The target is an SsgA family sporulation/cell division regulator from Streptomyces.

Target sequence: MSQHLTPVLRAVTAVVSVPDRRGAPLPARLRYDPADPYAVRLSLGRPGTGPVDWVFARDLLAEGLRRPAGEGDVLVFPRHGCLPDTLRIVLRRPGAGAALVELPASETERFLRDTWELVPPGTEAAHAGIESGLARLTARRD

Starting nanobody, numbered sequentially along the chain: QVQLVESGGGLVQVGGSLRLSCVVSGSVSSIWAMGWYRQAPGKRREMVADIFVGGITEYAGSVKGRFTISRDNAKKTSYLQMNNVKPEDTGVYYCRLYTRGSYWGQGTQVTVSS

In silico complex, binder last:
């Protein structure tokens, strides 16, 4: 229990746009928990105000830094020359519309590097198995 | 197999208007966004406008308020309405398709004359 790996967390400022509205800054956090080693979590909004969470593949975020990438309701677009440090993420839900989230690309790259140091790509299954085993043990002590 | 067909380029007087069109032909699984880029002689290709699925738009500062990007999903077409054009708008305009990668059109020349 005391040897549980510490999640990677990075606070950033996002710029969030919806159709017909100018972009507005919003506190955001990127989180990687080795207990869910294939995924990253993007939280939009101040922590005590019920932030909106999006969970998607770590590899999707990494690919989107290099080339447009998409999985389900999450699309990731790399920086372009007009906004050289801006990663663009489109988040959508059927029937609920879409939002454009602009993140600092450099901070996102640093976040990913930290997650790879914690759980190297290709080793995720070992970490998922460890956490699953711990969860089963805690559930059975009753 | 995926092709982008641009049309609508040409000569336009300063202060005038021009509308560019780009049709996606061929088999594409998803259109995540479409965009317009431009390149003046001796300059780097620069973003003009992008429109994302869901209707969110982005514009370069130099064209905001003068240009409007739109798309017709049923026709797999994007449009760039260019109003109040200036000499610095002269260049080759490229349609860009964002899907599982990105694709470019061949470009259409826009020349702004006084």

All structures and binding outcomes described here are computed predictions, not measurements.

## Phenylalanine 52 to threonine

The first variant changes phenylalanine 52 to threonine in the binder's CDR2, removing a ring that lies against the target's strand residues Phe77, Arg88, Val90 and Leu100. It scores far below the parent sequence, here the starting nanobody. No reliable pose emerges, probably because a small polar side chain cannot cover this largely hydrophobic patch.

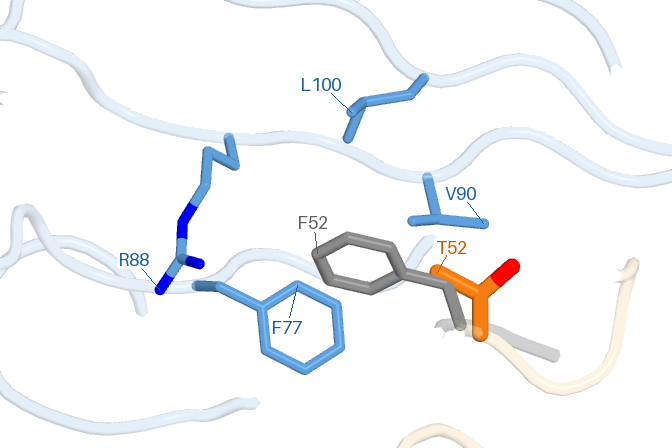
Phenylalanine 52 (gray) to threonine (orange), overlaid on the parent pose, with target residues Phe77, Arg88, Val90 and Leu100 in blue. Dashes in these pictures mark polar contacts in a single prediction; only those that persist from model to model count as bonds in the text.

## Positions 52 and 101

This variant pairs phenylalanine 52 to histidine, on the same patch, with glycine 101 to serine, where CDR3 grazes the target's Pro68. By the score it is far inferior to the parent sequence, and its placement is uncertain. Histidine's ring may be too polar, though the two mutations are not separated here.

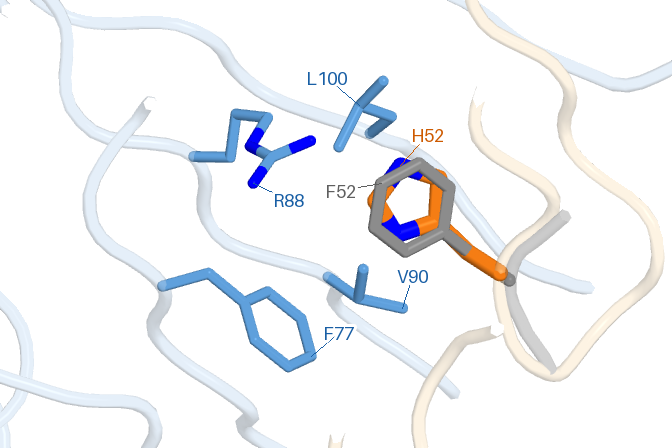
Phenylalanine 52 to histidine, with target residues Phe77, Arg88, Val90 and Leu100.

## Positions 52 and 99

Phenylalanine 52 to isoleucine comes with threonine 99 to serine, at another CDR3 position that brushes the target's Pro68. The pair scores far below the parent sequence.

Ile52 keeps the target's Val90 and Leu100 but loses Phe77 and Arg88. The binder's Trp32 and Ala33 also leave Phe77, and Trp32 leaves Pro68. Meanwhile, binder Ile56 picks up target Ser17 and Val18, and binder Glu58 forms a salt bridge with target Arg79. The interface seems to shift, perhaps for want of the aromatic ring.

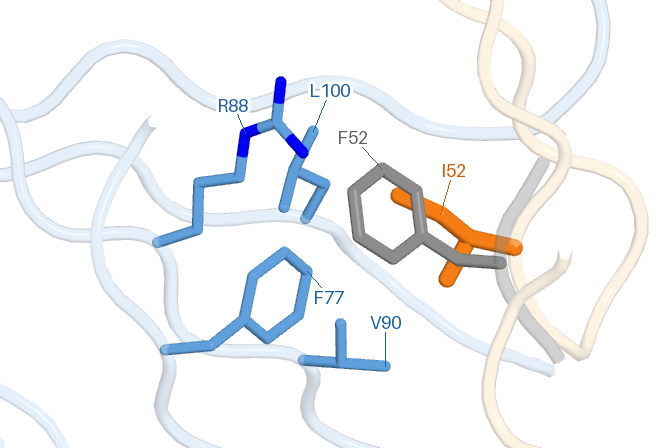
Phenylalanine 52 to isoleucine, with target residues Phe77, Arg88, Val90 and Leu100.

## Isoleucine 56 to lysine

In CDR2, Ile56 rests on the target's Pro19, Ala98, Ala99 and Leu100. Mutating it to lysine leaves the variant far inferior to the parent sequence by the score, with no dependable pose. A charge is presumably costly among these nonpolar side chains.

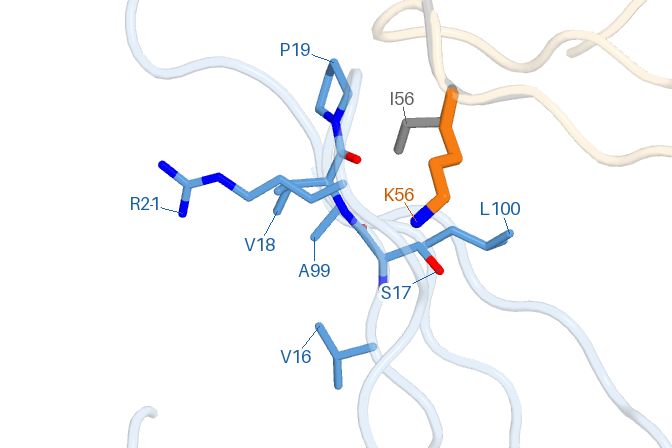
Isoleucine 56 to lysine, overlaid on the parent pose, with target residues including Val18, Pro19, Arg21 and Leu100.

## Positions 32 and 58

The mutations are tryptophan 32 to tyrosine and glutamate 58 to asparagine. Trp32, in CDR1, covers the target's Pro68, Ala69, Gly70, Leu75 and Phe77. Glu58, in CDR2, forms a salt bridge with target Arg88, touches Leu100 and lies near the like-charged Glu102.

The variant scores far below the parent sequence and cannot be placed with confidence. Tyrosine may cover too little of what the broad indole spans, but either mutation could be responsible.

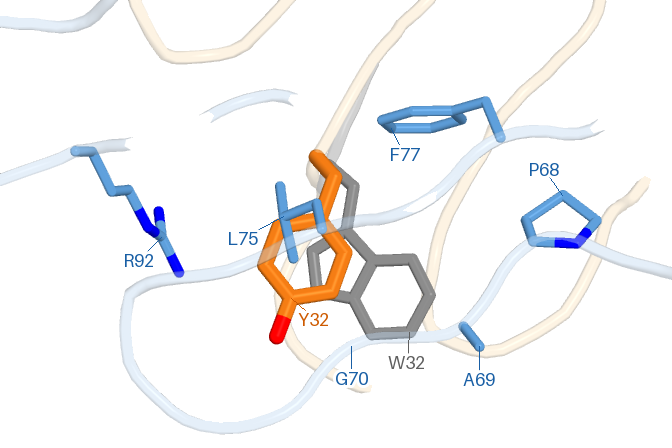
Tryptophan 32 to tyrosine, overlaid on the parent pose, with target residues including Pro68, Leu75 and Phe77.

## Positions 50 and 100

Aspartate 50 to threonine replaces a CDR2 salt-bridge partner of the target's Arg88, while arginine 100 to tyrosine changes a CDR3 residue that skims the target's Pro68. Together they score far below the parent sequence, without a convincing pose. Losing the charge pair is a plausible cause, although the tyrosine may contribute.

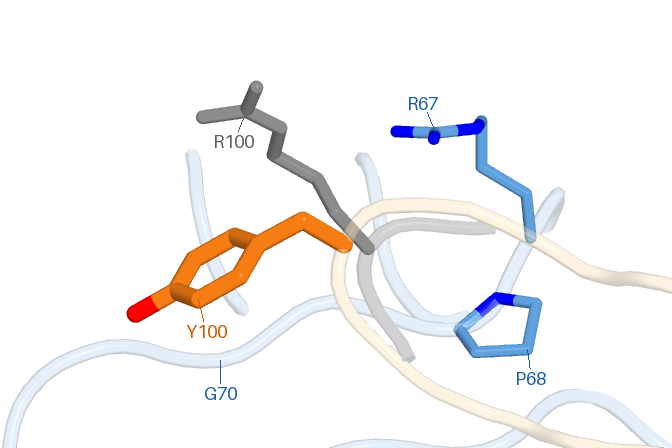
Arginine 100 to tyrosine, overlaid on the parent pose, with target residues Arg67, Pro68 and Gly70.

## Positions 56 and 100

Next come isoleucine 56 to tyrosine, against the target's Pro19 and Ala98 through Leu100, and arginine 100 to threonine, beside its Pro68. This variant is far inferior to the parent sequence by the score, and its binding mode is unresolved. A rigid ring may fit poorly at position 56, but its effect is not isolated.

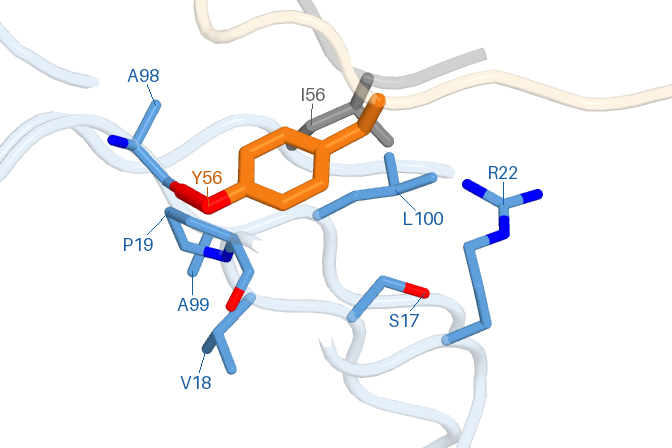
Isoleucine 56 to tyrosine, with target residues including Pro19, Ala98, Ala99 and Leu100.

## Phenylalanine 52 to leucine

Phenylalanine 52 to leucine puts an aliphatic side chain where the ring meets the target's Phe77, Arg88, Val90 and Leu100. It scores far below the parent sequence and yields no trustworthy pose. Hydrophobicity alone appears insufficient; the patch seems to need a flat, nonpolar ring.

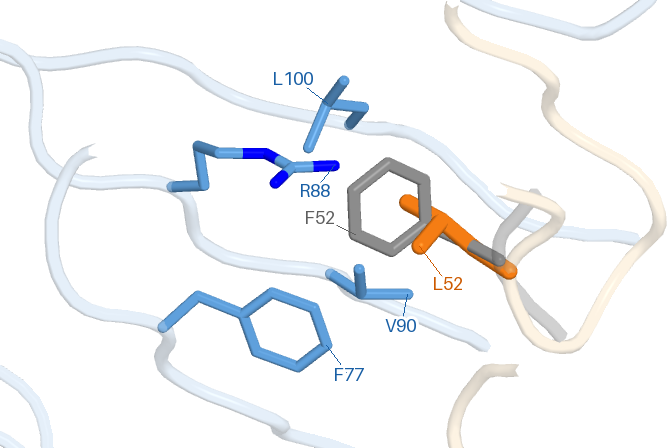
Phenylalanine 52 to leucine, with target residues Phe77, Arg88, Val90 and Leu100.

## Arginine 100 to histidine

Arginine 100 to histidine alters only the binder's glancing contact with target Pro68. The variant scores about level with the parent sequence, which is retained. His100 finds no lasting partner, suggesting that this position contributes little.

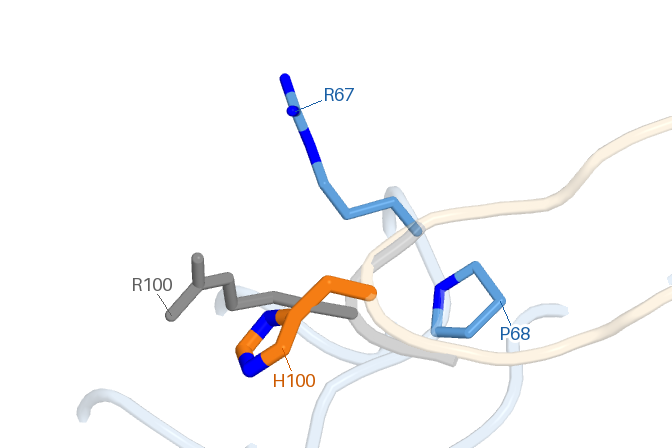
Arginine 100 to histidine, with target residues Arg67 and Pro68.

## Isoleucine 56 to methionine

Isoleucine 56 to methionine replaces the branched side chain on the target's Pro19, Ala98, Ala99 and Leu100. This variant scores above the parent sequence and takes its place. Met56 keeps those contacts and adds the target's Val18 and Val90. Its longer, flexible chain probably reaches further between loop and strands without introducing a charge.

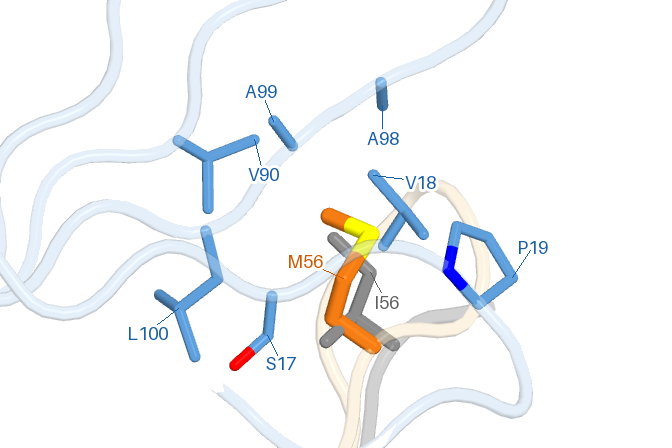
Isoleucine 56 to methionine, with target residues including Val18, Pro19, Val90 and Leu100.

## Methionine 56 to leucine

Methionine 56 to leucine changes the residue now touching the target's Val18, Pro19, Val90 and Ala98 through Leu100. By the score, the result is far inferior to the new parent sequence. Leu56 retains every partner except Val90. That points to reach and shape, although the lost contact may not explain so large a drop.

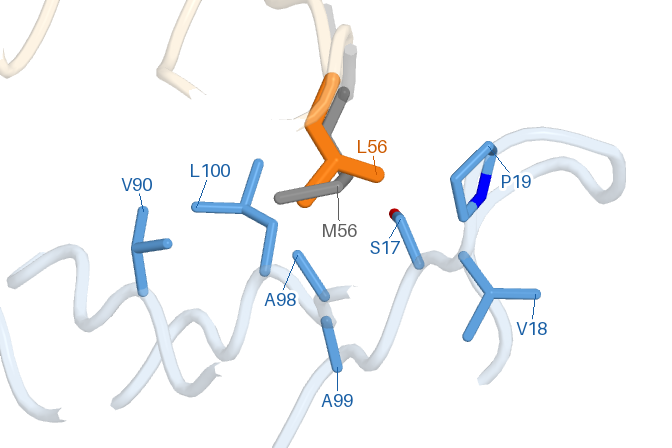
Methionine 56 to leucine, with target residues including Val18, Pro19, Val90 and Leu100.

## Phenylalanine 52 to isoleucine

With Met56 in place, phenylalanine 52 to isoleucine is made alone, taking the ring off the target's Phe77, Arg88, Val90 and Leu100. The variant scores far below the parent sequence and has no reliable pose. This time the loss belongs to position 52, strengthening the inference that its ring matters.

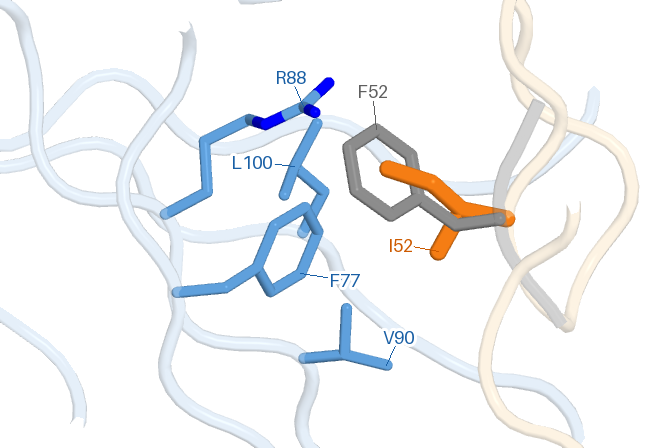
Phenylalanine 52 to isoleucine, with target residues Phe77, Arg88, Val90 and Leu100.

## Positions 58 and 101

Glutamate 58 to threonine removes a carboxylate that pairs with the target's Arg88 but sits near its Glu102. Alongside it is glycine 101 to serine, at the fringe of target Pro68. The variant is superior by the score, and both mutations enter the parent sequence.

Thr58 only brushes the target's Arg88 and Leu100, and Ser101 makes no persistent contact. Relieving repulsion from Glu102 may outweigh the lost salt bridge, since binder Asp50 also pairs with Arg88. Neither mutation can be credited alone.

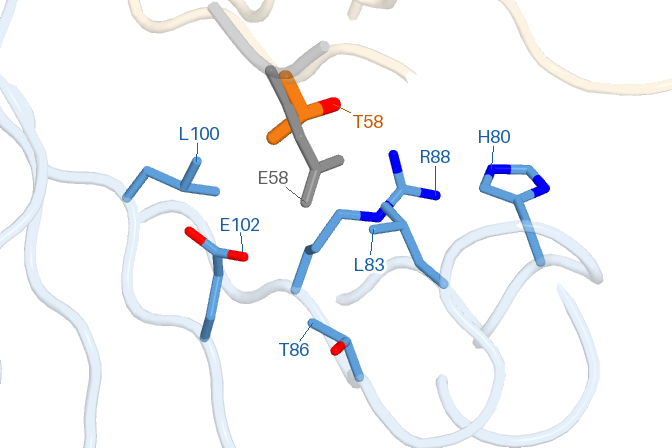
Glutamate 58 to threonine, with target residues including Arg88, Leu100 and Glu102.

## Tyrosine 98 to aspartate

In CDR3, Tyr98 leans on the target's Pro68 and Phe77. Mutated to aspartate, it gives a variant that scores above the parent sequence and is carried forward. Asp98 keeps both partners, and binder Arg96 now packs against target His80. A smaller side chain may let CDR3 settle differently, though the contacts do not establish the cause.

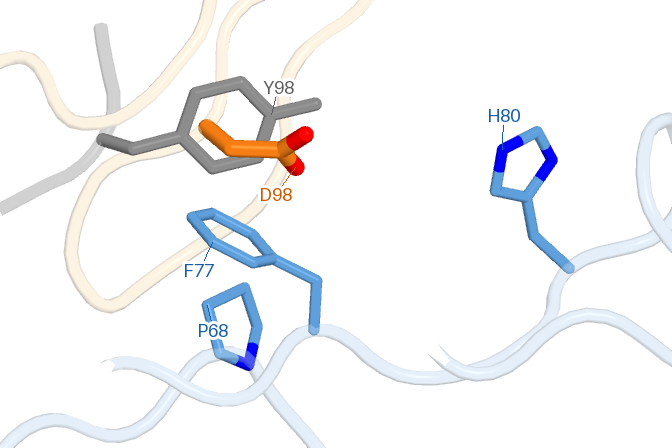
Tyrosine 98 to aspartate, with target residues Pro68, Phe77 and His80.

## Threonine 58 to histidine

Threonine 58 to histidine enlarges a residue in light contact with the target's Arg88, Leu100 and Glu102. The variant is inferior to the parent sequence by the score. His58 packs against Glu102 and hydrogen bonds to it, so the contacts do not explain the decline.

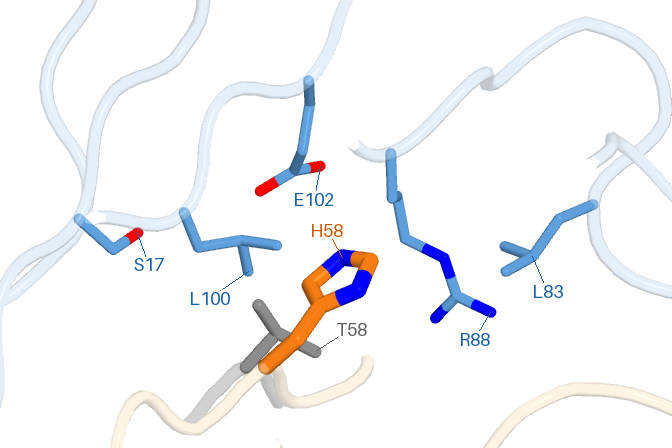
Threonine 58 to histidine, with target residues including Arg88, Leu100 and Glu102.

## Threonine 58 to arginine

Threonine 58 to arginine brings a positive charge to the same lightly touched surface. The score is essentially unchanged, and the parent sequence keeps threonine. Arg58 lies against the target's Leu100 and forms a salt bridge with Glu102, but also approaches Arg88, so attraction and repulsion may cancel.

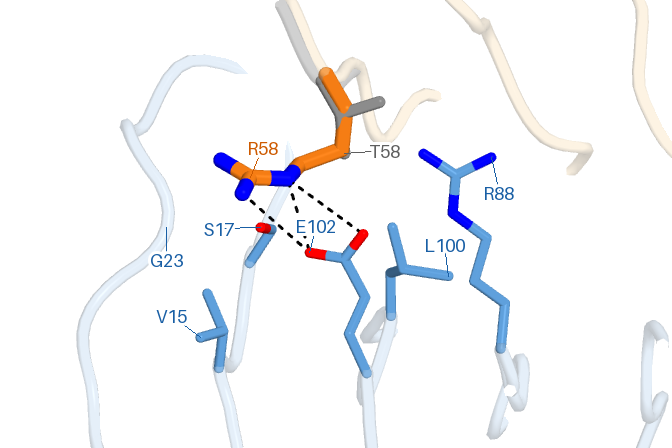
Threonine 58 to arginine, with target residues including Arg88, Leu100 and Glu102.

## Aspartate 98 to glutamate

Aspartate 98 to glutamate lengthens the acidic side chain beside the target's Pro68 and Phe77. It scores on a par with the parent sequence and is not adopted. Glu98 keeps Phe77 but loses Pro68, while binder Val53 gains contact with target Arg92. Either acid seems acceptable here.

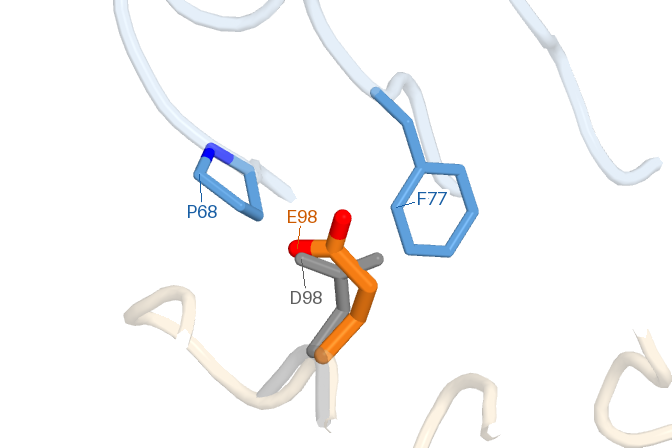
Aspartate 98 to glutamate, with target residues Pro68 and Phe77.

## The resulting design

The best design combines isoleucine 56 to methionine, glutamate 58 to threonine, tyrosine 98 to aspartate and glycine 101 to serine. It scores far above the starting nanobody, and its interface is predicted with confidence.

Final sequence: QVQLVESGGGLVQVGGSLRLSCVVSGSVSSIWAMGWYRQAPGKRREMVADIFVGGMTTYAGSVKGRFTISRDNAKKTSYLQMNNVKPEDTGVYYCRLDTRSSYWGQGTQVTVSS

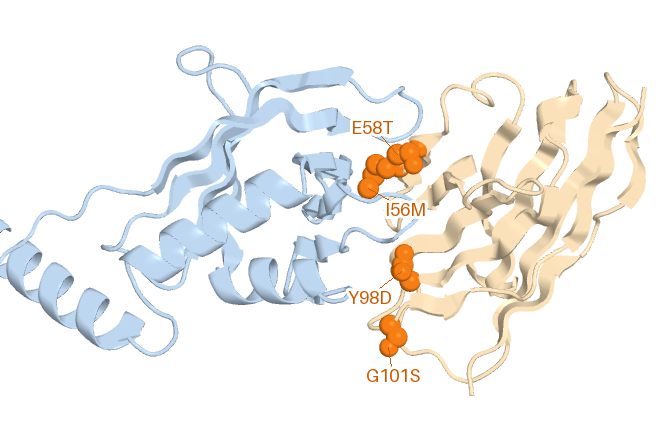
The final complex, with the target pale blue, the binder pale orange and side chains that differ from the start as orange spheres.

## What this target wants

The predictions favor nonpolar coverage of the target's strands around Phe77, Val90 and Leu100. Binder position 52 calls for phenylalanine, and position 56 for a long, flexible, uncharged chain, with methionine reaching both Val18 and Val90 on the target. The binder's Trp32, over target Pro68 and Phe77, and Asp50, paired with target Arg88, also look worth keeping, though neither is mutated alone.

At the edges, the predictions favor small, neutral threonine at binder position 58, adopted together with Ser101, while arginine there does about as well. Position 98 suits aspartate or glutamate. In the final model, the binder's Arg96 and framework residues Tyr37, Arg45, Met47 and Trp104 also engage the target loop bearing His80, Cys82 and Leu83, but their importance is untested.

The predictions argue against aliphatic or polar replacements for Phe52, against lysine, leucine and possibly tyrosine at 56, and against histidine at 58, where an added hydrogen bond is no guarantee of a better design.